# Variants of a minibinder against a bacterial nucleotidyltransferase domain

The surface this binder covers is a helix bearing both hydrophobic and acidic side chains, together with a neighbouring strand. It belongs to a bacterial polymerase beta nucleotidyltransferase domain-containing protein, and the binder is a helical miniprotein of 75 residues. All structures and binding outcomes here are computed, not measured.

Target sequence: MNQILYLREQDRLQLVQLLAHYLPDVTAWAYGSRVKGDAHEASDLDIVLRSRDLKPIPIMALEDFLEAVRESNIPILVEARDWARLPLSFHQEILKDYVVLREAENLARIEL

Starting binder: QPTRLERRARRQRRESTRGMREVMRRLRRGELSGSEAYGQFYEWFRRYRRAVRSRRQAEQIKALLREFNALLEAQ

Here is the predicted structure of the unmutated complex.
Amino acid sequence: MNQILYLREQDRLQLVQLLAHYLPDVTAWAYGSRVKGDAHEASDLDIVLRSRDLKPIPIMALEDFLEAVRESNIPILVEARDWARLPLSFHQEILKDYVVLREAENLARIEL
Amino acid sequence: QPTRLERRARRQRRESTRGMREVMRRLRRGELSGSEAYGQFYEWFRRYRRAVRSRRQAEQIKALLREFNALLEAQ
């Protein structure tokens, strides 16, 4: 059954644009209250970031992305975590309810 | 004279900085794996970030983040 992401479309589009610019090789999933339906308008947006090879994302690249989100017009706090650095129990909880925000760009698919 | 809100934010930044530095100390001593250190450091970093009120404070936390990244890579 498909999950619903409770997020204003303008904010979703801007977030996807920032992900594409700063973390093109990273798949982003939303989870937490905005997926489970417990959210209100001011709730944090919880996202998890998954590099293409599932190796840890360089922490400075993650910070550059987060700074860009903070400086954007997105009015809610975006809490980001790196999948590769989370424990298995956290993975299992995310897998229960998530929505894909953006798929990582696949190098094999952009081959000429 | 700092306001009560400013004092709360300053306290939170100080506490978070101490937490981050303690994680780094334990990592140097081999008491934490790189993965454990990252998780614990990031939680303190999140708390600091919520208390940032100026660009100078944002730059200060980025410097600490660079120091931590270098330590992780040296492990």
């Amino acid at each position: 059954m498909n999950q619903i992401l409770y997020l204003r479309e303008q904010d979703r589009l801007q977030l996807v644009q920032l992900l594409a610019h700063y973390l093109p090789d990273v798949t982003a999933w939303a989870y937490g209250s905005r997926v489970k339906g417990d959210a209100h308008e001011a709730s944090d947006l919880d996202i998890v970031l998954r590099s293409r090879d599932l190796k840890p994302i360089p922490i400075m690249a993650l910070e550059d992305f987060l700074e860009a989100v903070r400086e954007s017009n997105i009015p809610i706090l975006v809490e980001a975590r790196d999948w590769a650095r989370l424990p298995l129990s956290f993975h299992q909880e995310i897998l229960k309810d998530y929505v894909v925000l953006r798929e990582a760009e696949n190098l094999a698919r952009i081959e000429l | 004279q700092p306001t009560r809100l400013e004092r709360r934010a300053r306290r939170q930044r100080r506490e978070s900085t101490r937490g981050m530095r303690e994680v780094m100390r334990r990592l140097r001593r081999g008491e934490l794996s790189g993965s454990e250190a990252y998780g614990q450091f990031y939680e303190w970093f999140r708390r600091y970030r919520r208390a940032v009120r100026s660009r100078r404070q944002a730059e200060q936390i980025k410097a600490l983040l660079r120091e931590f990244n270098a330590l992780l890579e040296a492990q």

Each mutant is made from the best design so far, the template, and compared with it. Edits are always in the binder.

1. R46Q ranks far lower than the start. In the binder's second helix, Arg46 forms a salt bridge with target Glu79, though it also lies near target Arg81. With glutamine the binder cannot be placed reliably, which suggests that this template depends on the charge pair.

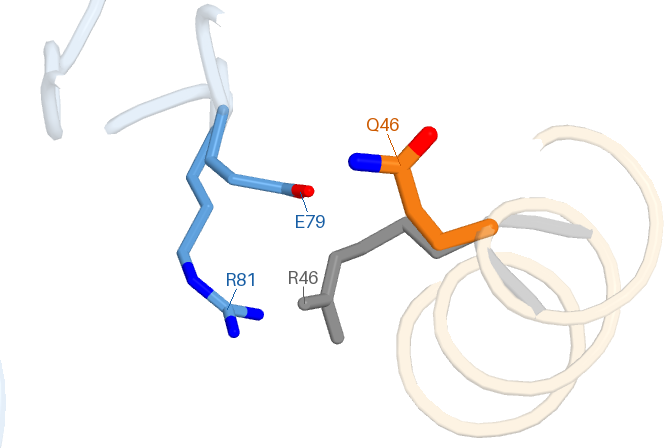
R46Q overlaid on the earlier pose, with the old side chain gray, the new one orange, and target Glu79 and Arg81 blue. Throughout, dashed lines are the polar contacts of just the one model drawn; the text goes by what most predictions agree on, which may be fewer bonds.

2. I61L is predicted to weaken binding greatly. Ile61, in the binder's third helix, has no persistent contact with the target, yet the leucine mutant finds no convincing binding mode. The contacts do not explain this.

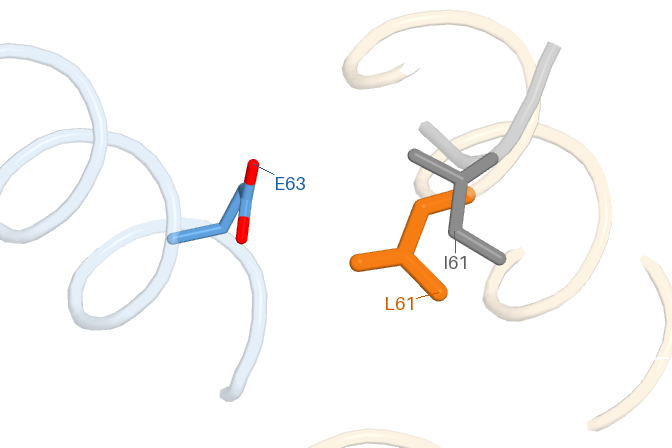
I61L beside target Glu63.

3. Q1M ranks far higher and becomes the template. Neither side chain at the binder's amino terminus keeps hold of the target. Elsewhere, binder Tyr42 gains packing against target Leu62, while binder Phe45 leaves target Glu63. Any benefit is presumably indirect.

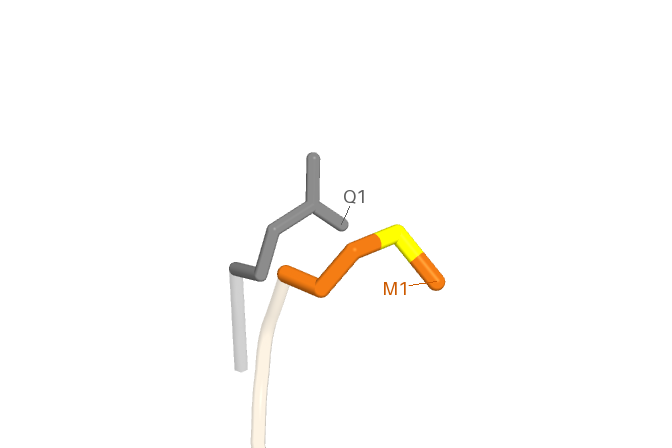
Q1M, with the old binder overlaid on the new pose and no target residue near enough to draw.

4. R46Q, now alongside Met1, is predicted to weaken binding sharply. The template's arginine pairs with target Glu79 and lies against target Arg81. Without it there is again no dependable pose, so the new terminus does not compensate.

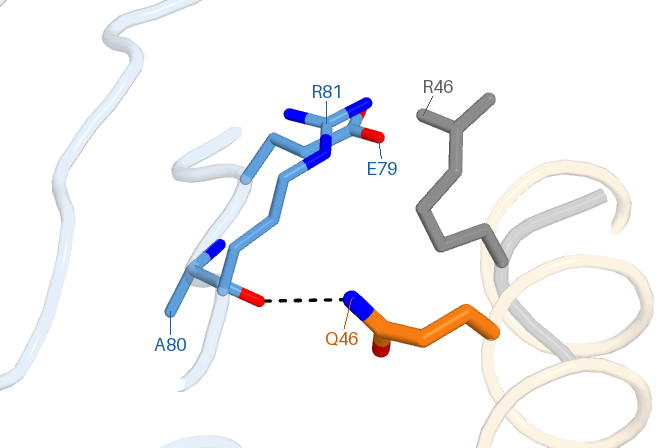
R46Q with target Glu79, Ala80 and Arg81.

5. I61L on this template also ranks far lower. The isoleucine still lacks a stable target partner, and the mutant's placement is again uncertain. Moving the side chain's branch point might disturb the binder's own packing, but that is conjecture.

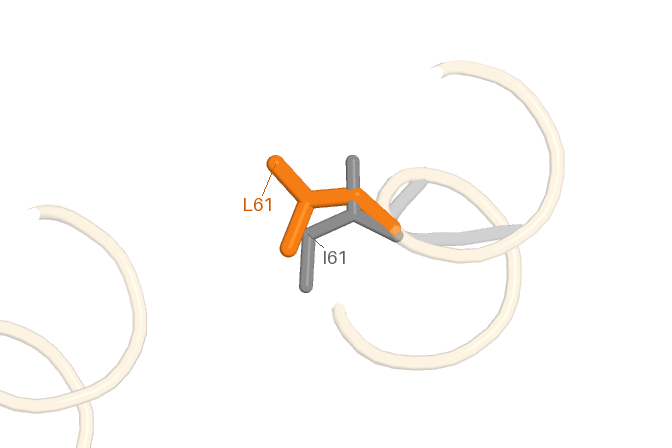
I61L overlaid on the earlier pose, with no target residue close enough to show.

6. L65I is predicted to strengthen binding and is carried forward. Both side chains sit in the third helix against target Ile59, Met60 and Glu63, but the pose shifts. Binder Phe41 and Tyr42 now rest on target Ile59, and binder Tyr38 hydrogen-bonds to its backbone. This closer fit seems to outweigh the loss of links from binder Tyr42, Lys62 and Asn69 to target Ala80, Glu67 and Ile59, respectively.

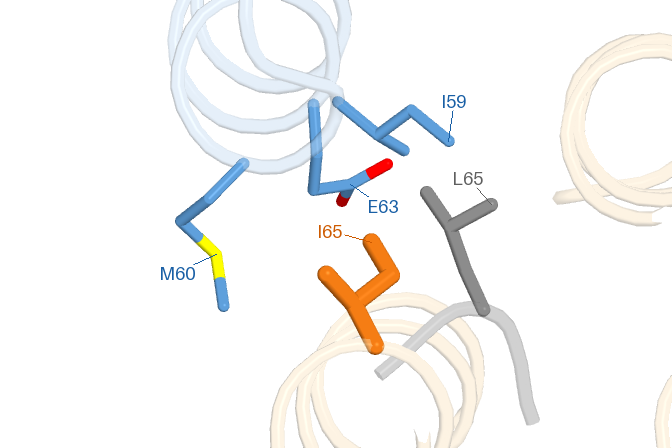
L65I against target Ile59, Met60 and Glu63.

7. With V52Q, the design ranks far lower. Val52, in the loop between the binder's second and third helices, leans on target Arg70. Glutamine instead hydrogen-bonds to target Glu63 and Glu67, while binder Phe45, Arg46 and Arg49 each lose packing. The new polar bonds apparently fail to repay that loss.

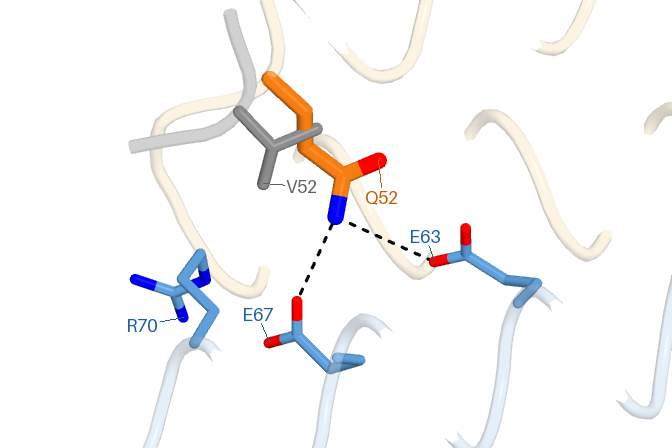
V52Q with target Glu63, Glu67 and Arg70.

8. Y42F is predicted to weaken binding. In the second helix, phenylalanine preserves the ring's packing against target Ile59, Leu62 and Arg85, but loses contact with target Asp82, including a hydrogen bond to its backbone. Since only the hydroxyl is removed, that bond probably matters.

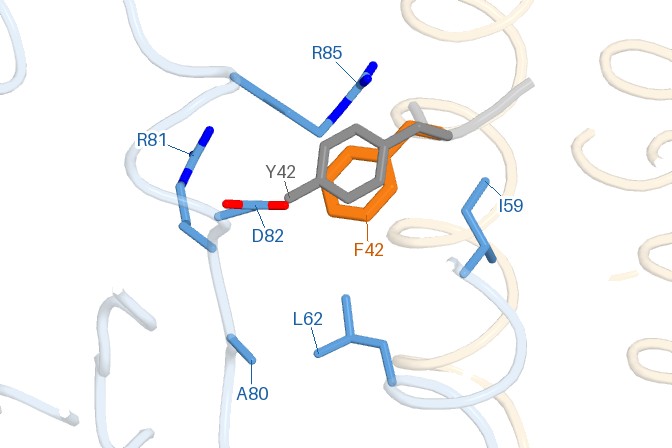
Y42F among target Ile59, Leu62, Asp82, Arg85 and their neighbours.

9. V52W+R53D+S54N ranks far below the template. The old loop meets target Arg70 through Val52 packing and a hydrogen bond from the Arg53 backbone, with Ser54 only grazing the target. In the mutant, binder Asp53 forms a salt bridge with that arginine, but Trp52 and Asn54 make no lasting contact, and binder Arg49 loses target Glu67. Contacts gained elsewhere do not rescue it, and no single edit can be blamed.

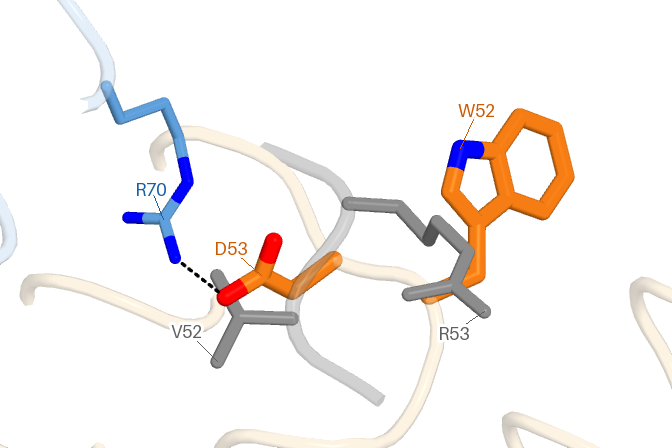
V52W and R53D near target Arg70, with the old binder overlaid on the new pose.

10. A58G ranks lower. The alanine, in the third helix, rests against target Glu67, whereas glycine only brushes target Glu63. Target Glu67 also switches its salt bridge from binder Arg49 to Lys62. Lost packing and glycine's poor helix propensity could both contribute.

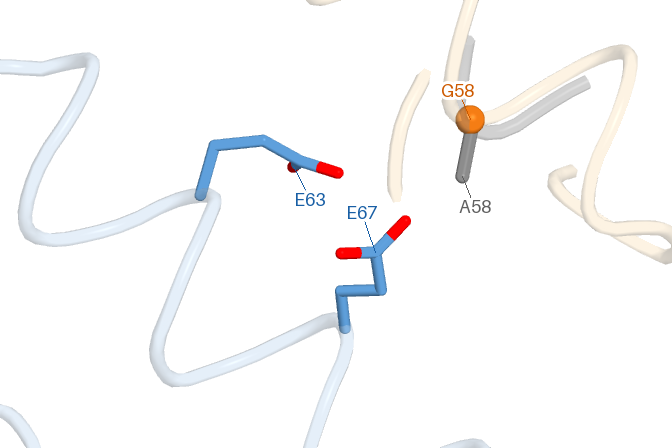
A58G beside target Glu63 and Glu67.

11. Predicted binding weakens with R49G. From the second helix, Arg49 lies along target Glu63, Leu66 and Glu67, pairing with both acids and hydrogen-bonding to the leucine's backbone. Glycine manages only a glancing contact with target Arg70, so this patch is probably left poorly filled.

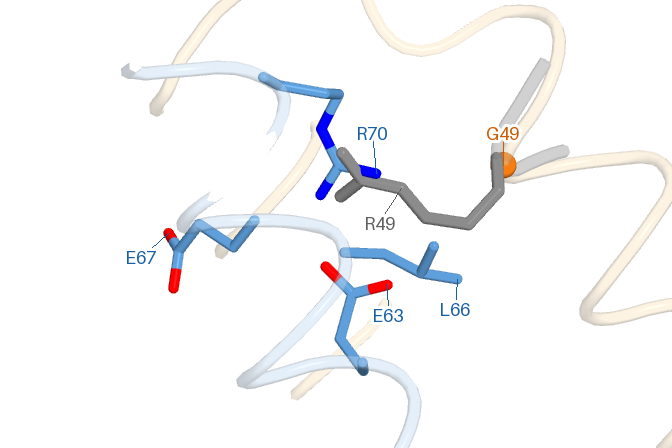
R49G with target Glu63, Leu66, Glu67 and Arg70.

12. The charge reversal R46E ranks lower. Contacts with target Glu79 and Arg81 give way to a faint touch on target Leu62, and binder Tyr42 loses its bond to target Asp82. Binder Arg49 gains a bond to the backbone of target Ala80. Repulsion from target Glu79 may drive this rearrangement.

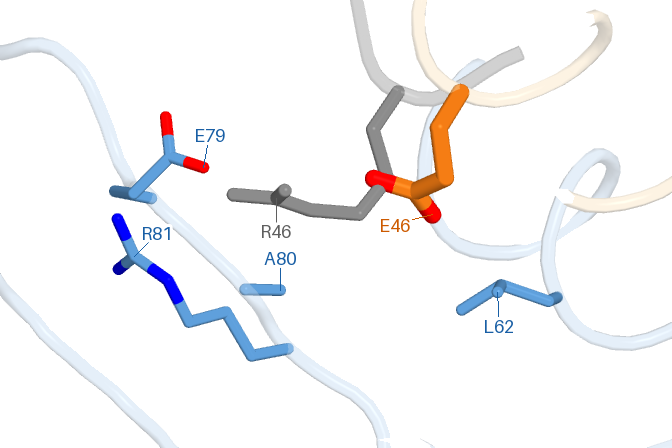
R46E with target Leu62, Glu79, Ala80 and Arg81.

13. R55L is predicted to weaken binding severely. Arg55, early in the binder's third helix, forms a salt bridge with target Glu71, and the leucine mutant has no trustworthy pose. A purely hydrophobic side chain seems ill suited to this charged edge.

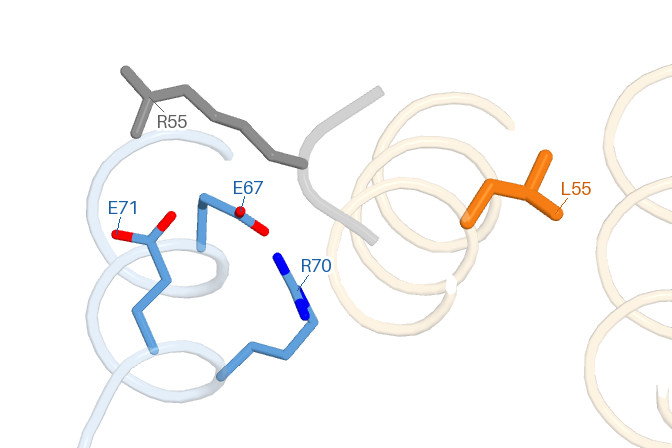
R55L overlaid on the earlier pose, near target Glu67, Arg70 and Glu71.

14. Y38D+R46Q+I61L ranks higher and becomes the template. In the second helix, Asp38 trades the tyrosine's contacts with target Ile59 for a salt bridge to target Arg85. Binder Gln46 gives up target Glu79 and hydrogen-bonds to the backbone of target Ala80, while binder Leu61 lies against target Glu63, as the template's isoleucine does. Binder Arg49 moves from target Glu63 to Glu79 and Ala80, perhaps taking over the old role of Arg46. R46Q and I61L each rank far lower alone, but on templates lacking L65I, so the difference could come from that edit, from Y38D or from the combination.

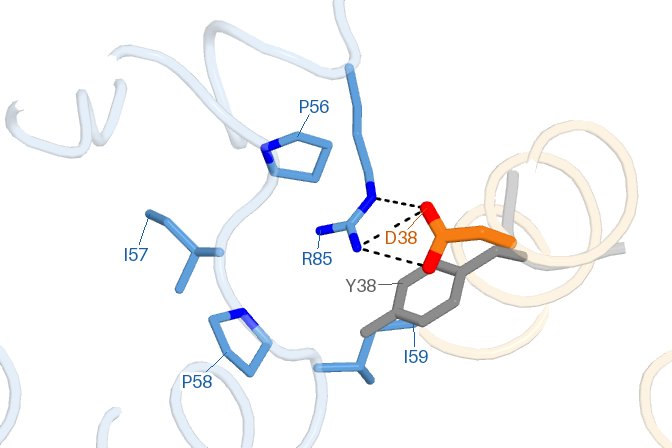
Y38D with target Pro56, Ile57, Pro58, Ile59 and Arg85.

15. R49E leaves the ranking essentially unchanged and is not kept. Glutamate loses the arginine's bonds to target Glu79 and Ala80 and approaches the like charge of target Glu63, but it pairs with target Arg70 and still covers target Leu66. Taken with R49G on the previous template, this suggests that reach and packing matter more here than the sign of the charge.

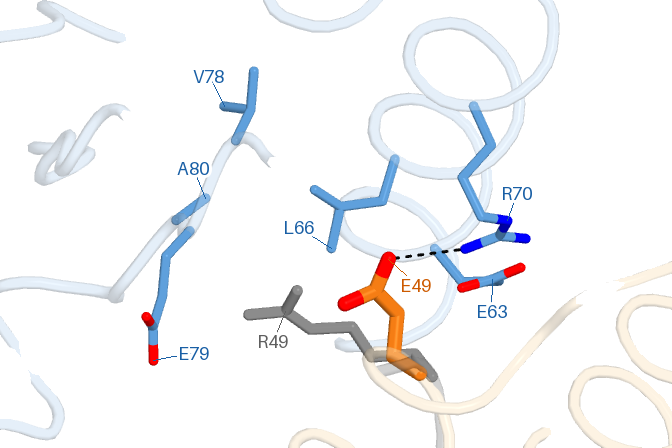
R49E among target Glu63, Leu66, Arg70, Glu79 and Ala80.

16. R55H ranks about level with the template, which stays. The salt bridge to target Glu71 dwindles to light contact with target Glu67 and Glu71, so it appears dispensable here. Histidine's polarity may explain why it fares better than leucine, although the templates differ.

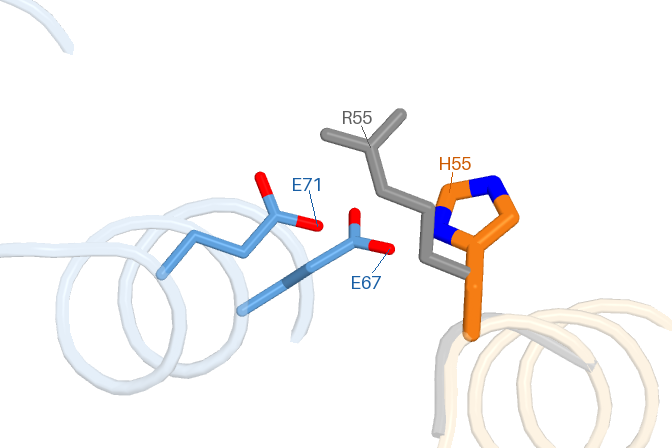
R55H near target Glu67 and Glu71.

The best design is mutant 14, which carries Q1M+Y38D+R46Q+I61L+L65I and ranks far higher than the start, with a confidently predicted interface.

Final binder: MPTRLERRARRQRRESTRGMREVMRRLRRGELSGSEADGQFYEWFQRYRRAVRSRRQAEQLKALIREFNALLEAQ

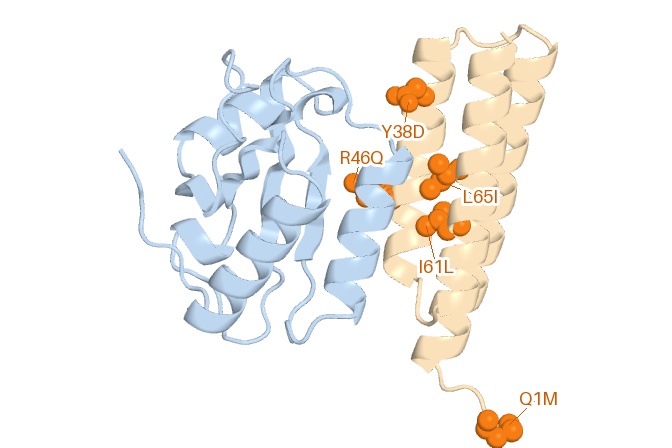
The final complex, with the target pale blue, the binder pale orange, and side chains that differ from the start as orange spheres.

Against this target, the predictions favor a hydrophobic centre, with binder Phe41, Tyr42, Phe45 and Ile65 gathered around target Ile59. Position 65 does better with isoleucine than leucine, and position 42 with a tyrosine whose hydroxyl can reach the backbone of target Asp82. Met1 is also favored, without an evident interface role.

Around that centre, the favored design supplies polar partners: binder Asp38 for target Arg85, Gln46 for the Ala80 backbone, Arg49 and Arg50 for Glu79, and Lys62 for Asp64 and Glu67. Binder Asp38, Gln46 and Leu61 are supported only as a set, in the presence of Ile65. Position 49 appears to need a long side chain over target Leu66, of either charge, and position 55 accepts arginine or histidine.

The predictions disfavor glycine at binder positions 49 and 58, glutamate at 46, leucine at 55, and the tested replacements in the Val52 loop, where new polar bonds come at the expense of packing.